Antibody Fv against a NifU family protein from Trebonia: design rounds

The target is a NifU family protein from Trebonia, and the sequence used may be a single domain of it.

Target sequence: MQDIASMLAADGYNLAVEELGHRVALTVSPGPEACEDCLVPKDVFRGIAAHQLGIEGDLIDITYPADLPGYQGSTH

Starting antibody Fv, each chain numbered sequentially from its first residue: VH: EVKLVESGGGLVKPGGSLKLSCAASGFDFSLFFMSWVRQTPEKRLEWVATIFLDNDLQYSLDSVKGRFTFFRDNARNTLYLQMSSLRSEDTAMYFCSRNGFGSELEYWGQGTLVTVSS VL: DVLMTQTPLSLPVGLGDQASISCRSSQSLLESSGFNYLEWYLQKPGQSPKLLIYKASRRYSGVPDRFSGSGSGTDFTLKISRVEAEDLGVYYCFQSLTYPLTFGGGTKLEIK

Co-folded model of the target and the binder:
């Protein structure tokens, strides 16, 4: 997960990882310089995360910035 | 400045092999997905493969599976395409591209020509 | 696989005219996060393709504002409000949502 977190940080995003029993919740949140429209589709991100975590993709929940309350767009 | 330079194209007979290279500079290669795209003589564009952050996660066209091997060397900032069992329909200009994190094909090289002909 | 259909295949225009190019996908490109994963590329003669529009409607850096993209779901349009000679070439739409990723067949913009 650290390689994914480093990639997201390069585009101005923070990654939070929460283990909930057998499930994993991944939250992508924007930093001050995040490009709001620079994220891959959730299903692509899930595939990458499943590969790196070694678990089934259906055990992974993904939250993107547009899902978060109060999200503002990129200052791009 | 982002720069991508493809090489290794040439004329080859059906059933033959070629290895294409894409030398990358001007960015941290290890942080970006990379793709191969080809353009046929009829000017149709066809996505061929995307290699994510390591060589174990990639997608590719079904028609090239088992014949093409895609490899990135992060230490050398180079993307590779090893082609084997080449067919006439593989004739194309082959481009490498750096993906933006949003899946778009943001930067393209100038291409290298592969001609498969008897 | 997602089929991308562009119309017209060839679009002759006069300089200064407006141009409109259509792209239809066989599946919705609207993802649950609210983005349409649809791009437009221009390939000028003798050059590599260049990104014009991403996420259906966002102009890439350095692209003149006479280019605009619109649409959602399965129907997308690229408009050029005043065609200049440098705009001539082949335009491709591209879906970046579902693997295998796929291009439209291209629209050649040419002088009438």

Every structure and every effect on binding described here was computed; none was measured in a laboratory.

Round 1 made two heavy-chain swaps, F52L in CDR-H2 and G102N in CDR-H3. The pair ranked lower than the starting design, which remained the current lead. Heavy-chain Phe52 had packed against the target's Val44 and Ile48, both on helices, while heavy-chain Gly102 had paired backbone to backbone with the target's Cys38 in a loop. The variant was not placed reliably enough to read its new contacts. One possible reason is that Asn puts a polar side chain where Gly had none, but the two swaps cannot be separated.

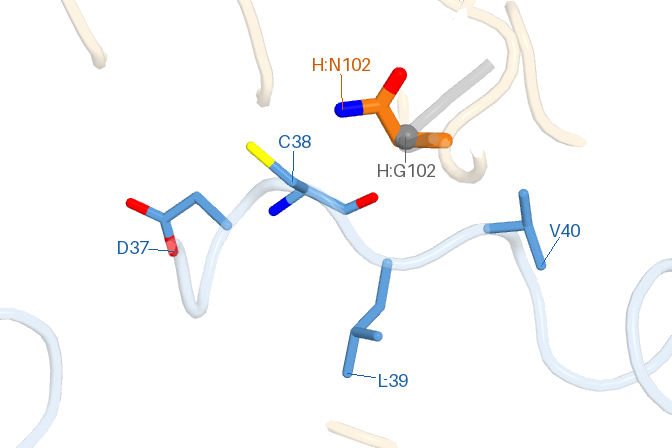
Heavy-chain G102N, with the old side chain in gray, the new one in orange and the target's Asp37, Cys38, Leu39 and Val40 in blue. In every panel, a dashed line is a polar contact in that particular model; the description keeps to bonds found in a majority of the models.

Round 2 combined heavy-chain G102N with its CDR-H3 neighbour, heavy-chain S103R. The modelled interface deteriorated, and the current lead was kept. Before the change, Gly102 held its backbone pairing with the target's Cys38, and Ser103 made only light contact with the target's Val40 and Pro41. No trustworthy placement came out for either new residue. Two larger side chains side by side may have been hard to fit against this loop, though that is only an inference from size.

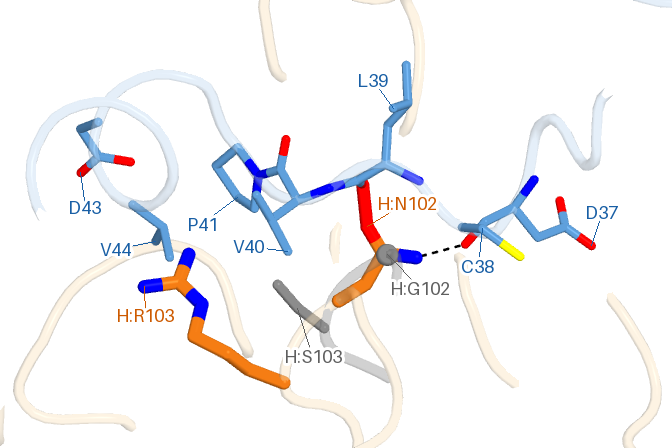
Heavy-chain G102N and S103R beside the target's Cys38, Val40 and Pro41.

Round 3 brought three swaps: heavy-chain L53I in CDR-H2, and light-chain E31F and F35Y in CDR-L1. Together they were predicted to weaken binding, so the lead did not change. Heavy-chain Leu53 had sat against the target's Asp3 and Met7. Light-chain Glu31 had packed on the target's Pro41 and Lys42 and hydrogen-bonded to the backbone of Lys42, and light-chain Phe35 had rested on the target's Asp37. The new contacts could not be determined. Replacing Glu31 with Phe removed a negative charge beside a lysine, which may have contributed.

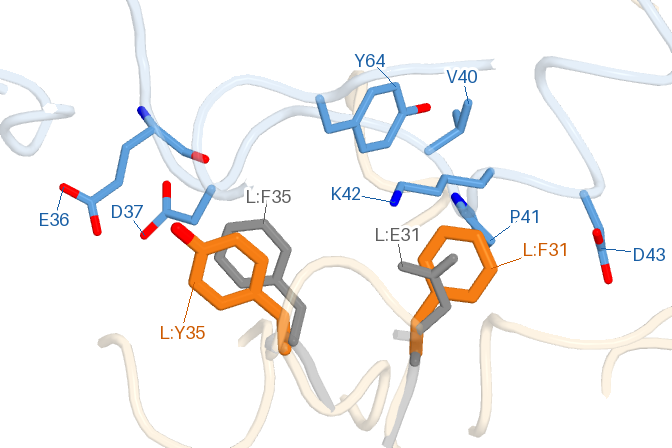
Light-chain E31F and F35Y, laid onto the earlier design's pose, near the target's Asp37, Pro41 and Lys42.

Round 4 paired heavy-chain L57F in CDR-H2 with light-chain R58K in CDR-L2. This version was superior by the score and became the current lead. Heavy-chain Leu57 had packed on the target's Ile48 and His51; Phe57 kept both and reached Gly47 as well. Light-chain Lys58 preserved Arg58's packing and salt bridge with the target's Asp37, as expected when one positive charge replaces another. Heavy-chain Leu53 also came to pack on the target's Ile4. The larger aromatic ring at position 57 may have helped, but the swaps were not tested apart.

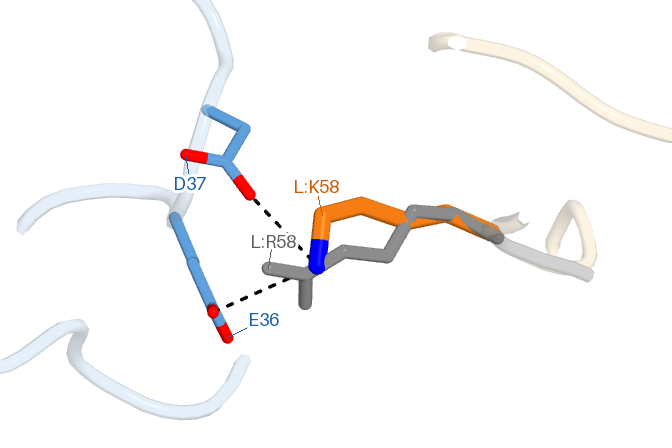
Light-chain R58K beside the target's Glu36 and Asp37.

Round 5 changed heavy-chain F101Y in CDR-H3 and light-chain Y99N in CDR-L3. The result was inferior by the score, and the lead from round 4 stood. Tyr101 kept most of what Phe101 had, including packing on the target's Met7, Asp11 and Cys38 and the backbone pairing with Val40, but it lost Ala10. Light-chain Tyr99 had packed on the target's Val44, whereas Asn99 held no lasting contact. Heavy-chain Leu53 also let go of the target's Ile4. The small, polar Asn is probably a poor partner for a valine.

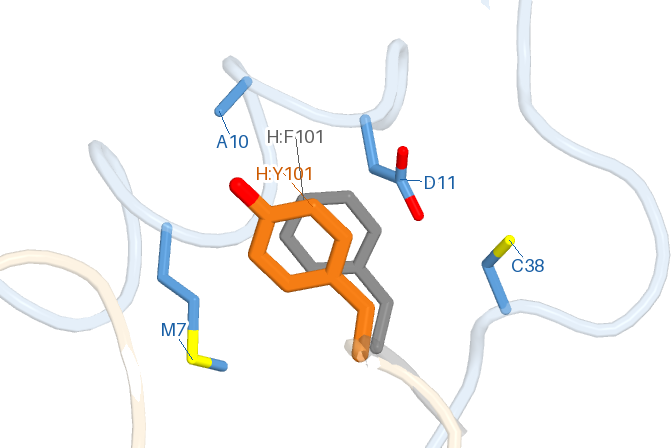
Heavy-chain F101Y near the target's Met7, Ala10, Asp11 and Cys38.

Round 6 swapped three residues: heavy-chain F57R, light-chain Y37L and light-chain Y99M. The modelled interface deteriorated badly, and nothing was carried forward. Heavy-chain Phe57 had covered the target's Gly47, Ile48 and His51. Light-chain Tyr37, in CDR-L1, had hydrogen-bonded to the backbone of the target's Leu39 and Val40 while packing on Val40 and Pro41, and light-chain Tyr99 had rested on Val44. The variant's own contacts were too uncertain to use. Leu cannot make the side-chain hydrogen bonds that Tyr37 made, which is one likely cost among several.

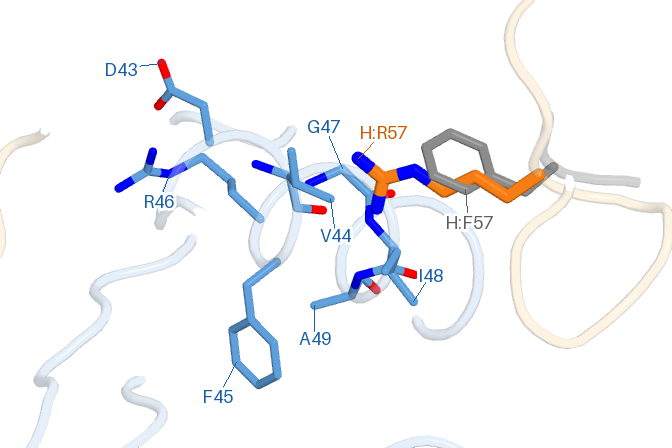
Heavy-chain F57R, laid onto the earlier design's pose, near the target's Val44, Gly47 and Ile48.

Round 7 joined heavy-chain F52L to heavy-chain G102A. It ranked far lower than the current lead, which was retained. In that lead, Phe52 packed on the target's Val44 and Ile48, while Gly102 made only light contact with Cys38, Leu39 and Val40. Neither replacement was positioned with confidence. Leu is still hydrophobic but lacks an aromatic ring, so a loss of aromatic packing is plausible; Ala102 may equally have been at fault.

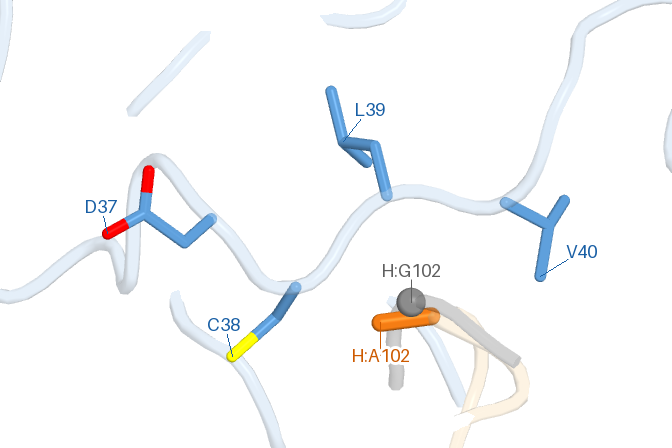
Heavy-chain G102A beside the target's Cys38, Leu39 and Val40.

Round 8 introduced heavy-chain F52D, light-chain S33Y and light-chain Y37N. Binding was predicted to weaken greatly, and the lead was unchanged. Phe52 had packed on the target's Val44 and Ile48, light-chain Ser33 in CDR-L1 had lightly touched Lys42, Tyr64 and Ala66, and light-chain Tyr37 had bonded to the loop backbone at Leu39 and Val40. What replaced these contacts is unclear. A charged Asp facing Val44 and Ile48 is a likely part of the problem.

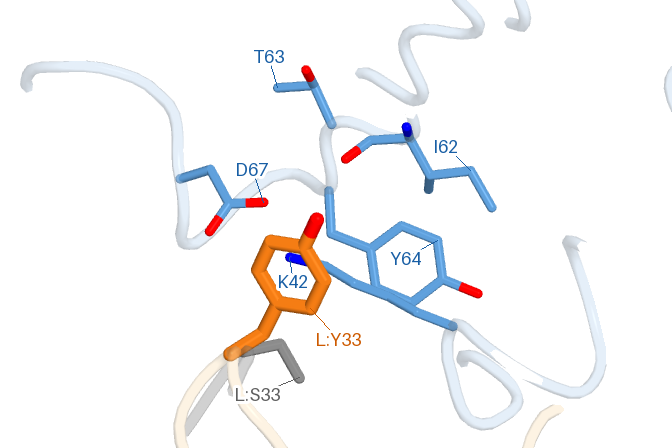
Light-chain S33Y, laid onto the earlier design's pose, near the target's Lys42 and Tyr64.

Round 9 carried heavy-chain F32Y in CDR-H1 and light-chain Y54I in the framework. The pair ranked higher and became the current lead. Heavy-chain residue 32 had no lasting target contact either before or after, and light-chain residue 54 made only slight contact with the target's Asp37 in both versions. The contacts therefore do not explain the gain.

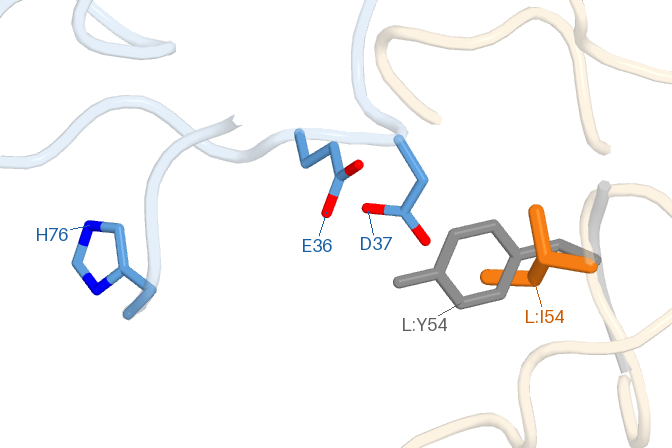
Light-chain Y54I near the target's Glu36 and Asp37.

Round 10 put heavy-chain G100K in CDR-H3 together with light-chain F35M in CDR-L1. This was a step down by the score, and the lead from round 9 was kept. Lys100 formed a salt bridge with the target's Asp11 and packed on Cys35 and Cys38, where Gly100 had held nothing. Met35 kept the target's Asp37 and gained Tyr64 but lost Glu36. Elsewhere, heavy-chain Leu53 lost Met7, heavy-chain Phe101 lost its backbone pairing with Val40, and light-chain Glu31 lost its packing on Lys42. The new charge pair apparently did not make up for those losses.

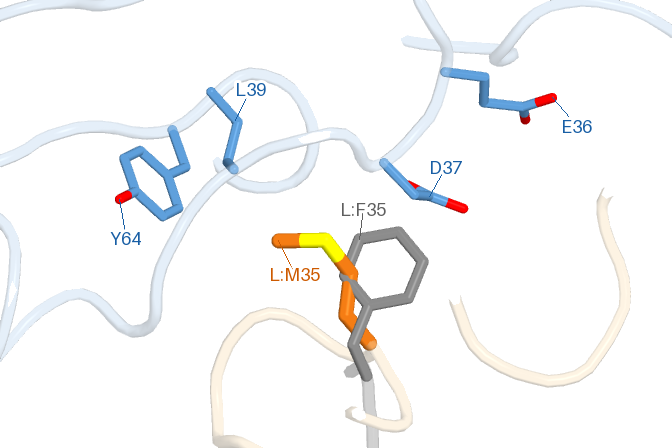
Light-chain F35M beside the target's Glu36, Asp37 and Tyr64.

Round 11 made two CDR-L1 swaps in the light chain, S33L and F35M. The modelled interface became much worse, and the lead stayed in place. Leu33 packed on the target's Tyr64 and Ala66, which Ser33 had only brushed, and heavy-chain Asp54 picked up a hydrogen bond to Gln52. Against that, Met35 lost the target's Glu36, and light-chain Glu31 no longer packed on Lys42. Those changes seem too modest to account for so large a drop.

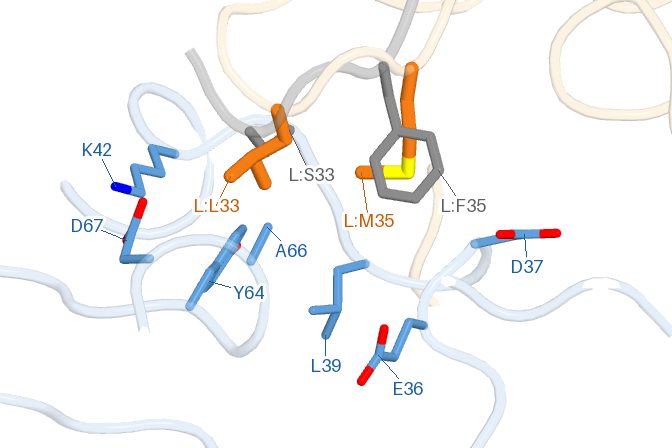
Light-chain S33L and F35M near the target's Asp37, Tyr64 and Ala66.

Round 12 coupled heavy-chain F101I with light-chain Y37R. The score placed it far below the current lead, which did not change. Phe101 had packed on the target's Met7, Ala10, Asp11 and Cys38 and paired with the backbone of Val40; Tyr37 had bonded to the backbone of Leu39 and Val40. Neither new side chain had a dependable position. Arg brings a positive charge and no aromatic ring to Tyr37's place, a plausible cause that the shared change at 101 leaves unproven.

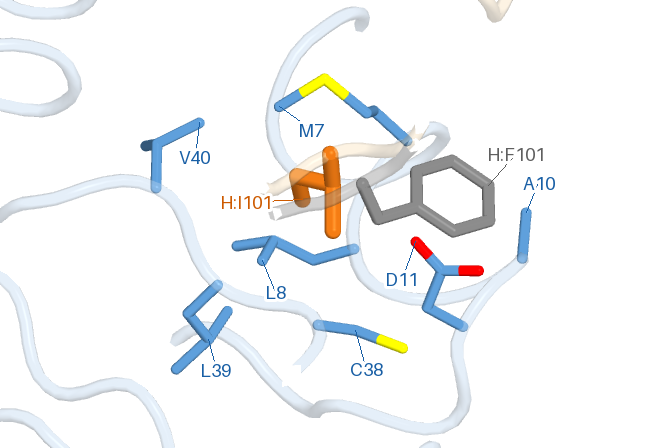
Heavy-chain F101I near the target's Met7, Asp11, Cys38 and Val40.

Round 13 altered the light chain alone, with Y37H in CDR-L1 and L97I in CDR-L3. It was predicted to weaken binding severely, so the lead was left as it was. Tyr37 had provided its hydrogen bonds to the target's Leu39 and Val40 and its packing on Val40 and Pro41, and Leu97 had also packed on Pro41. The replacements' contacts could not be resolved. His is aromatic and polar, yet it is smaller than Tyr and has no hydroxyl, which may matter here.

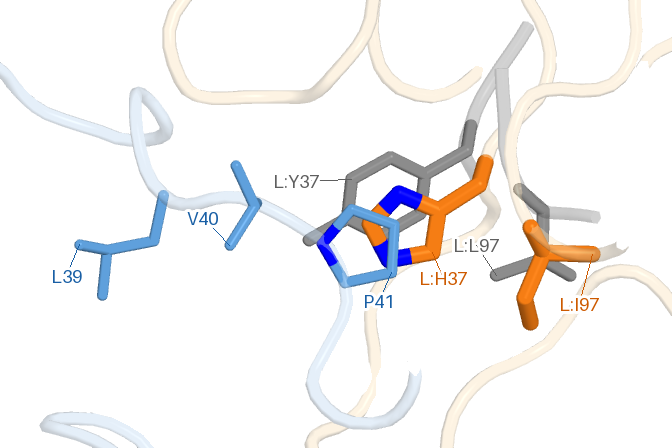
Light-chain Y37H and L97I beside the target's Leu39, Val40 and Pro41.

Round 14 set heavy-chain F101N alongside light-chain L97F. The two designs came out about level, and the current lead was not replaced. Asn101 gave up Met7, Ala10 and the backbone pairing with Val40, but it still packed on the target's Asp11 and Cys38 and added a hydrogen bond to Asp11. Phe97 kept Leu97's packing on Pro41, while heavy-chain Phe52 lost Val44. The new polar contact may have offset some of the lost hydrophobic packing.

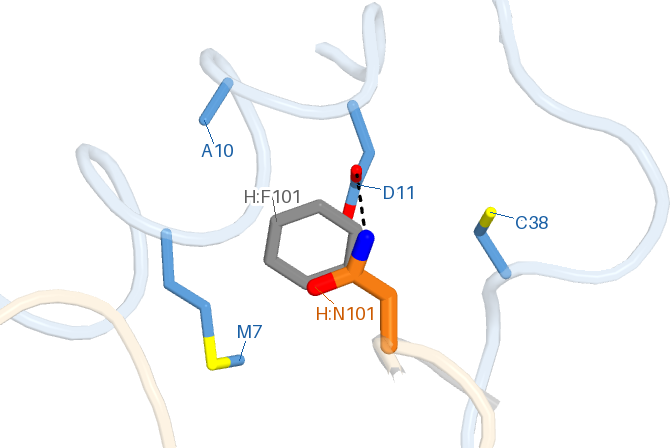
Heavy-chain F101N near the target's Met7, Ala10, Asp11 and Cys38.

Round 15 held three swaps: heavy-chain L31Q in CDR-H1, light-chain S33L, and light-chain I54Y. The combination ranked far lower, and none of it was kept. Heavy-chain Leu31 had packed on the target's Ser6, light-chain Ser33 had lightly touched Tyr64 and Ala66, and light-chain Ile54 had grazed Asp37. The variant's binding pose was too doubtful to compare. A larger hydrophobic residue at light-chain 33 may fit poorly, but the bundle does not isolate it.

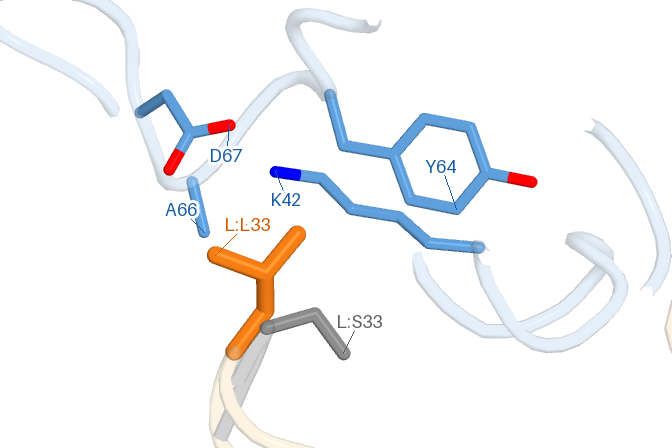
Light-chain S33L near the target's Lys42, Tyr64 and Ala66.

Round 16 offered heavy-chain L31I and light-chain S96G. By the score it was inferior, and the lead remained. Leu31 had packed firmly on the target's Ser6; Ile31 made only light contact with Ser6, Met7 and Ala10. Light-chain residue 96 touched Pro41 slightly in either form. The weaker hold at heavy-chain 31 is the clearest difference, perhaps because Ile's branched shape suits the spot less well.

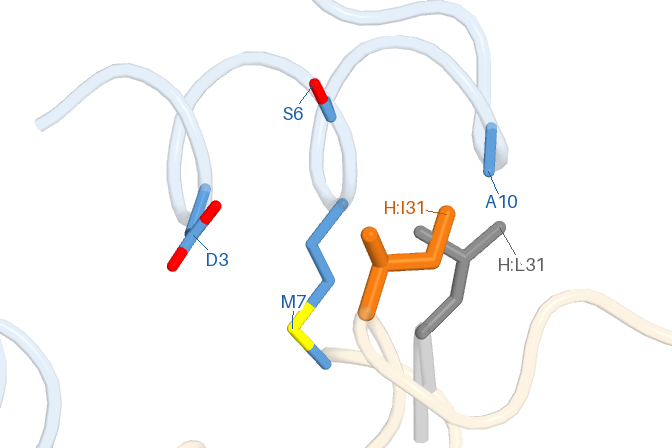
Heavy-chain L31I near the target's Ser6, Met7 and Ala10.

Round 17 consisted of heavy-chain L53F, light-chain E31D and light-chain I54Y. The modelled interface improved, and this version became the current lead. Phe53 kept Leu53's packing on the target's Asp3, Ile4 and Met7 and added Ile48. Asp31 retained Pro41 and the hydrogen bond to the backbone of Lys42, though not the packing on Lys42 itself. Tyr54 lightly touched Cys35 as well as Asp37. The broader aromatic surface at heavy-chain 53 is a reasonable explanation, but all three swaps arrived together.

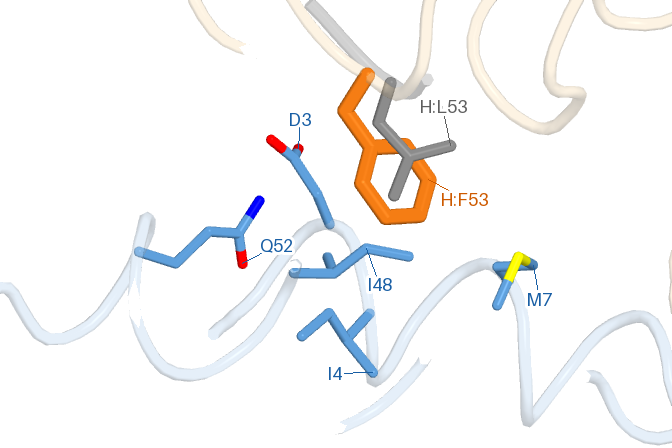
Heavy-chain L53F near the target's Asp3, Ile4, Met7 and Ile48.

Round 18 matched heavy-chain D54W in CDR-H2 with light-chain D31A. Binding was predicted to be far weaker, and the lead from round 17 stood. Trp54 exchanged Asp54's hydrogen bond to the target's His51 for packing on Ile48, His51 and Gln52, and heavy-chain Asp56 gained a hydrogen bond to His51. Ala31, however, kept no lasting contact, and light-chain Ser33 and Tyr99 lost Tyr64 and Val44. Removing the acid at light-chain 31 probably cost something, since Ala cannot replace its side-chain hydrogen bond.

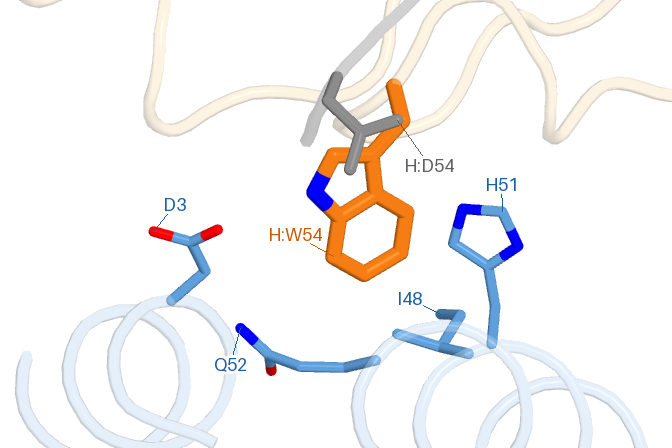
Heavy-chain D54W near the target's Ile48, His51 and Gln52.

The design from round 17 was the best overall and ranked far above the start, although its predicted interface is only moderately confident. It differs from the start by heavy-chain F32Y, L53F and L57F and light-chain E31D and R58K.

Final antibody Fv: VH: EVKLVESGGGLVKPGGSLKLSCAASGFDFSLYFMSWVRQTPEKRLEWVATIFFDNDFQYSLDSVKGRFTFFRDNARNTLYLQMSSLRSEDTAMYFCSRNGFGSELEYWGQGTLVTVSS VL: DVLMTQTPLSLPVGLGDQASISCRSSQSLLDSSGFNYLEWYLQKPGQSPKLLIYKASKRYSGVPDRFSGSGSGTDFTLKISRVEAEDLGVYYCFQSLTYPLTFGGGTKLEIK

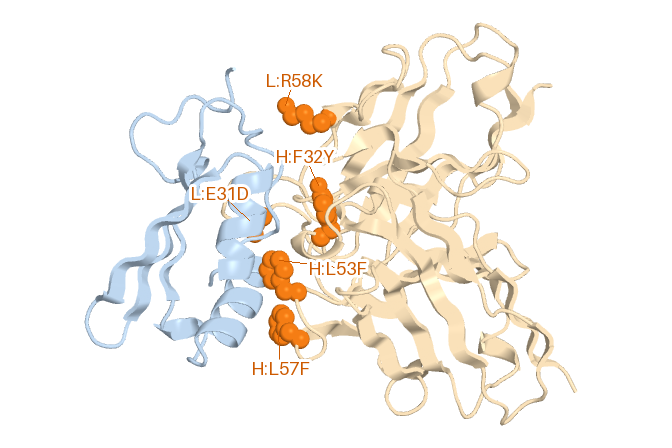
The whole final complex, with the target in pale blue, the binder in pale orange and the side chains that differ from the start as orange spheres.

On the heavy chain, the predictions favor a hydrophobic, largely aromatic face against the target's helices. Phe52, Phe53 and Phe57 lie near Val44, Ile48 and neighbouring residues; Leu or Asp at 52 and Arg at 57 appeared only in lower-ranked bundles. Leu31 looks preferable to Ile or Gln. Position 101 is less settled: Phe is in the best design, Tyr and Ile came with lower ranks, and Asn came out about level. Gly102 is best left alone, since Asn and Ala both accompanied losses.

On the light chain, Tyr37 is the most consistent lesson. Leu, Asn, Arg and His all came with large drops, though never as single swaps, and none combines Tyr's large ring with its hydroxyl. A positive charge at 58, from Arg or Lys, suits the target's Asp37, and Lys55, which was never varied, contacts the same residue. Position 31 appears to want a short acid that can hydrogen-bond to the backbone of Lys42, as Phe and Ala did not fare well. Phe35 and Tyr99 seem worth keeping, as does a small Ser33. At 97, Leu and Phe both packed on Pro41, while Ile was seen only in a failing pair. Position 54 remains open, because Tyr and Ile each appeared in a lead.

The predictions advise against placing charge opposite Val44 and Ile48, and against counting a new contact as a gain by itself: Lys100, Leu33 and Trp54 all added contacts in designs that ranked lower. Because every round changed more than one residue, these preferences are best checked with single swaps.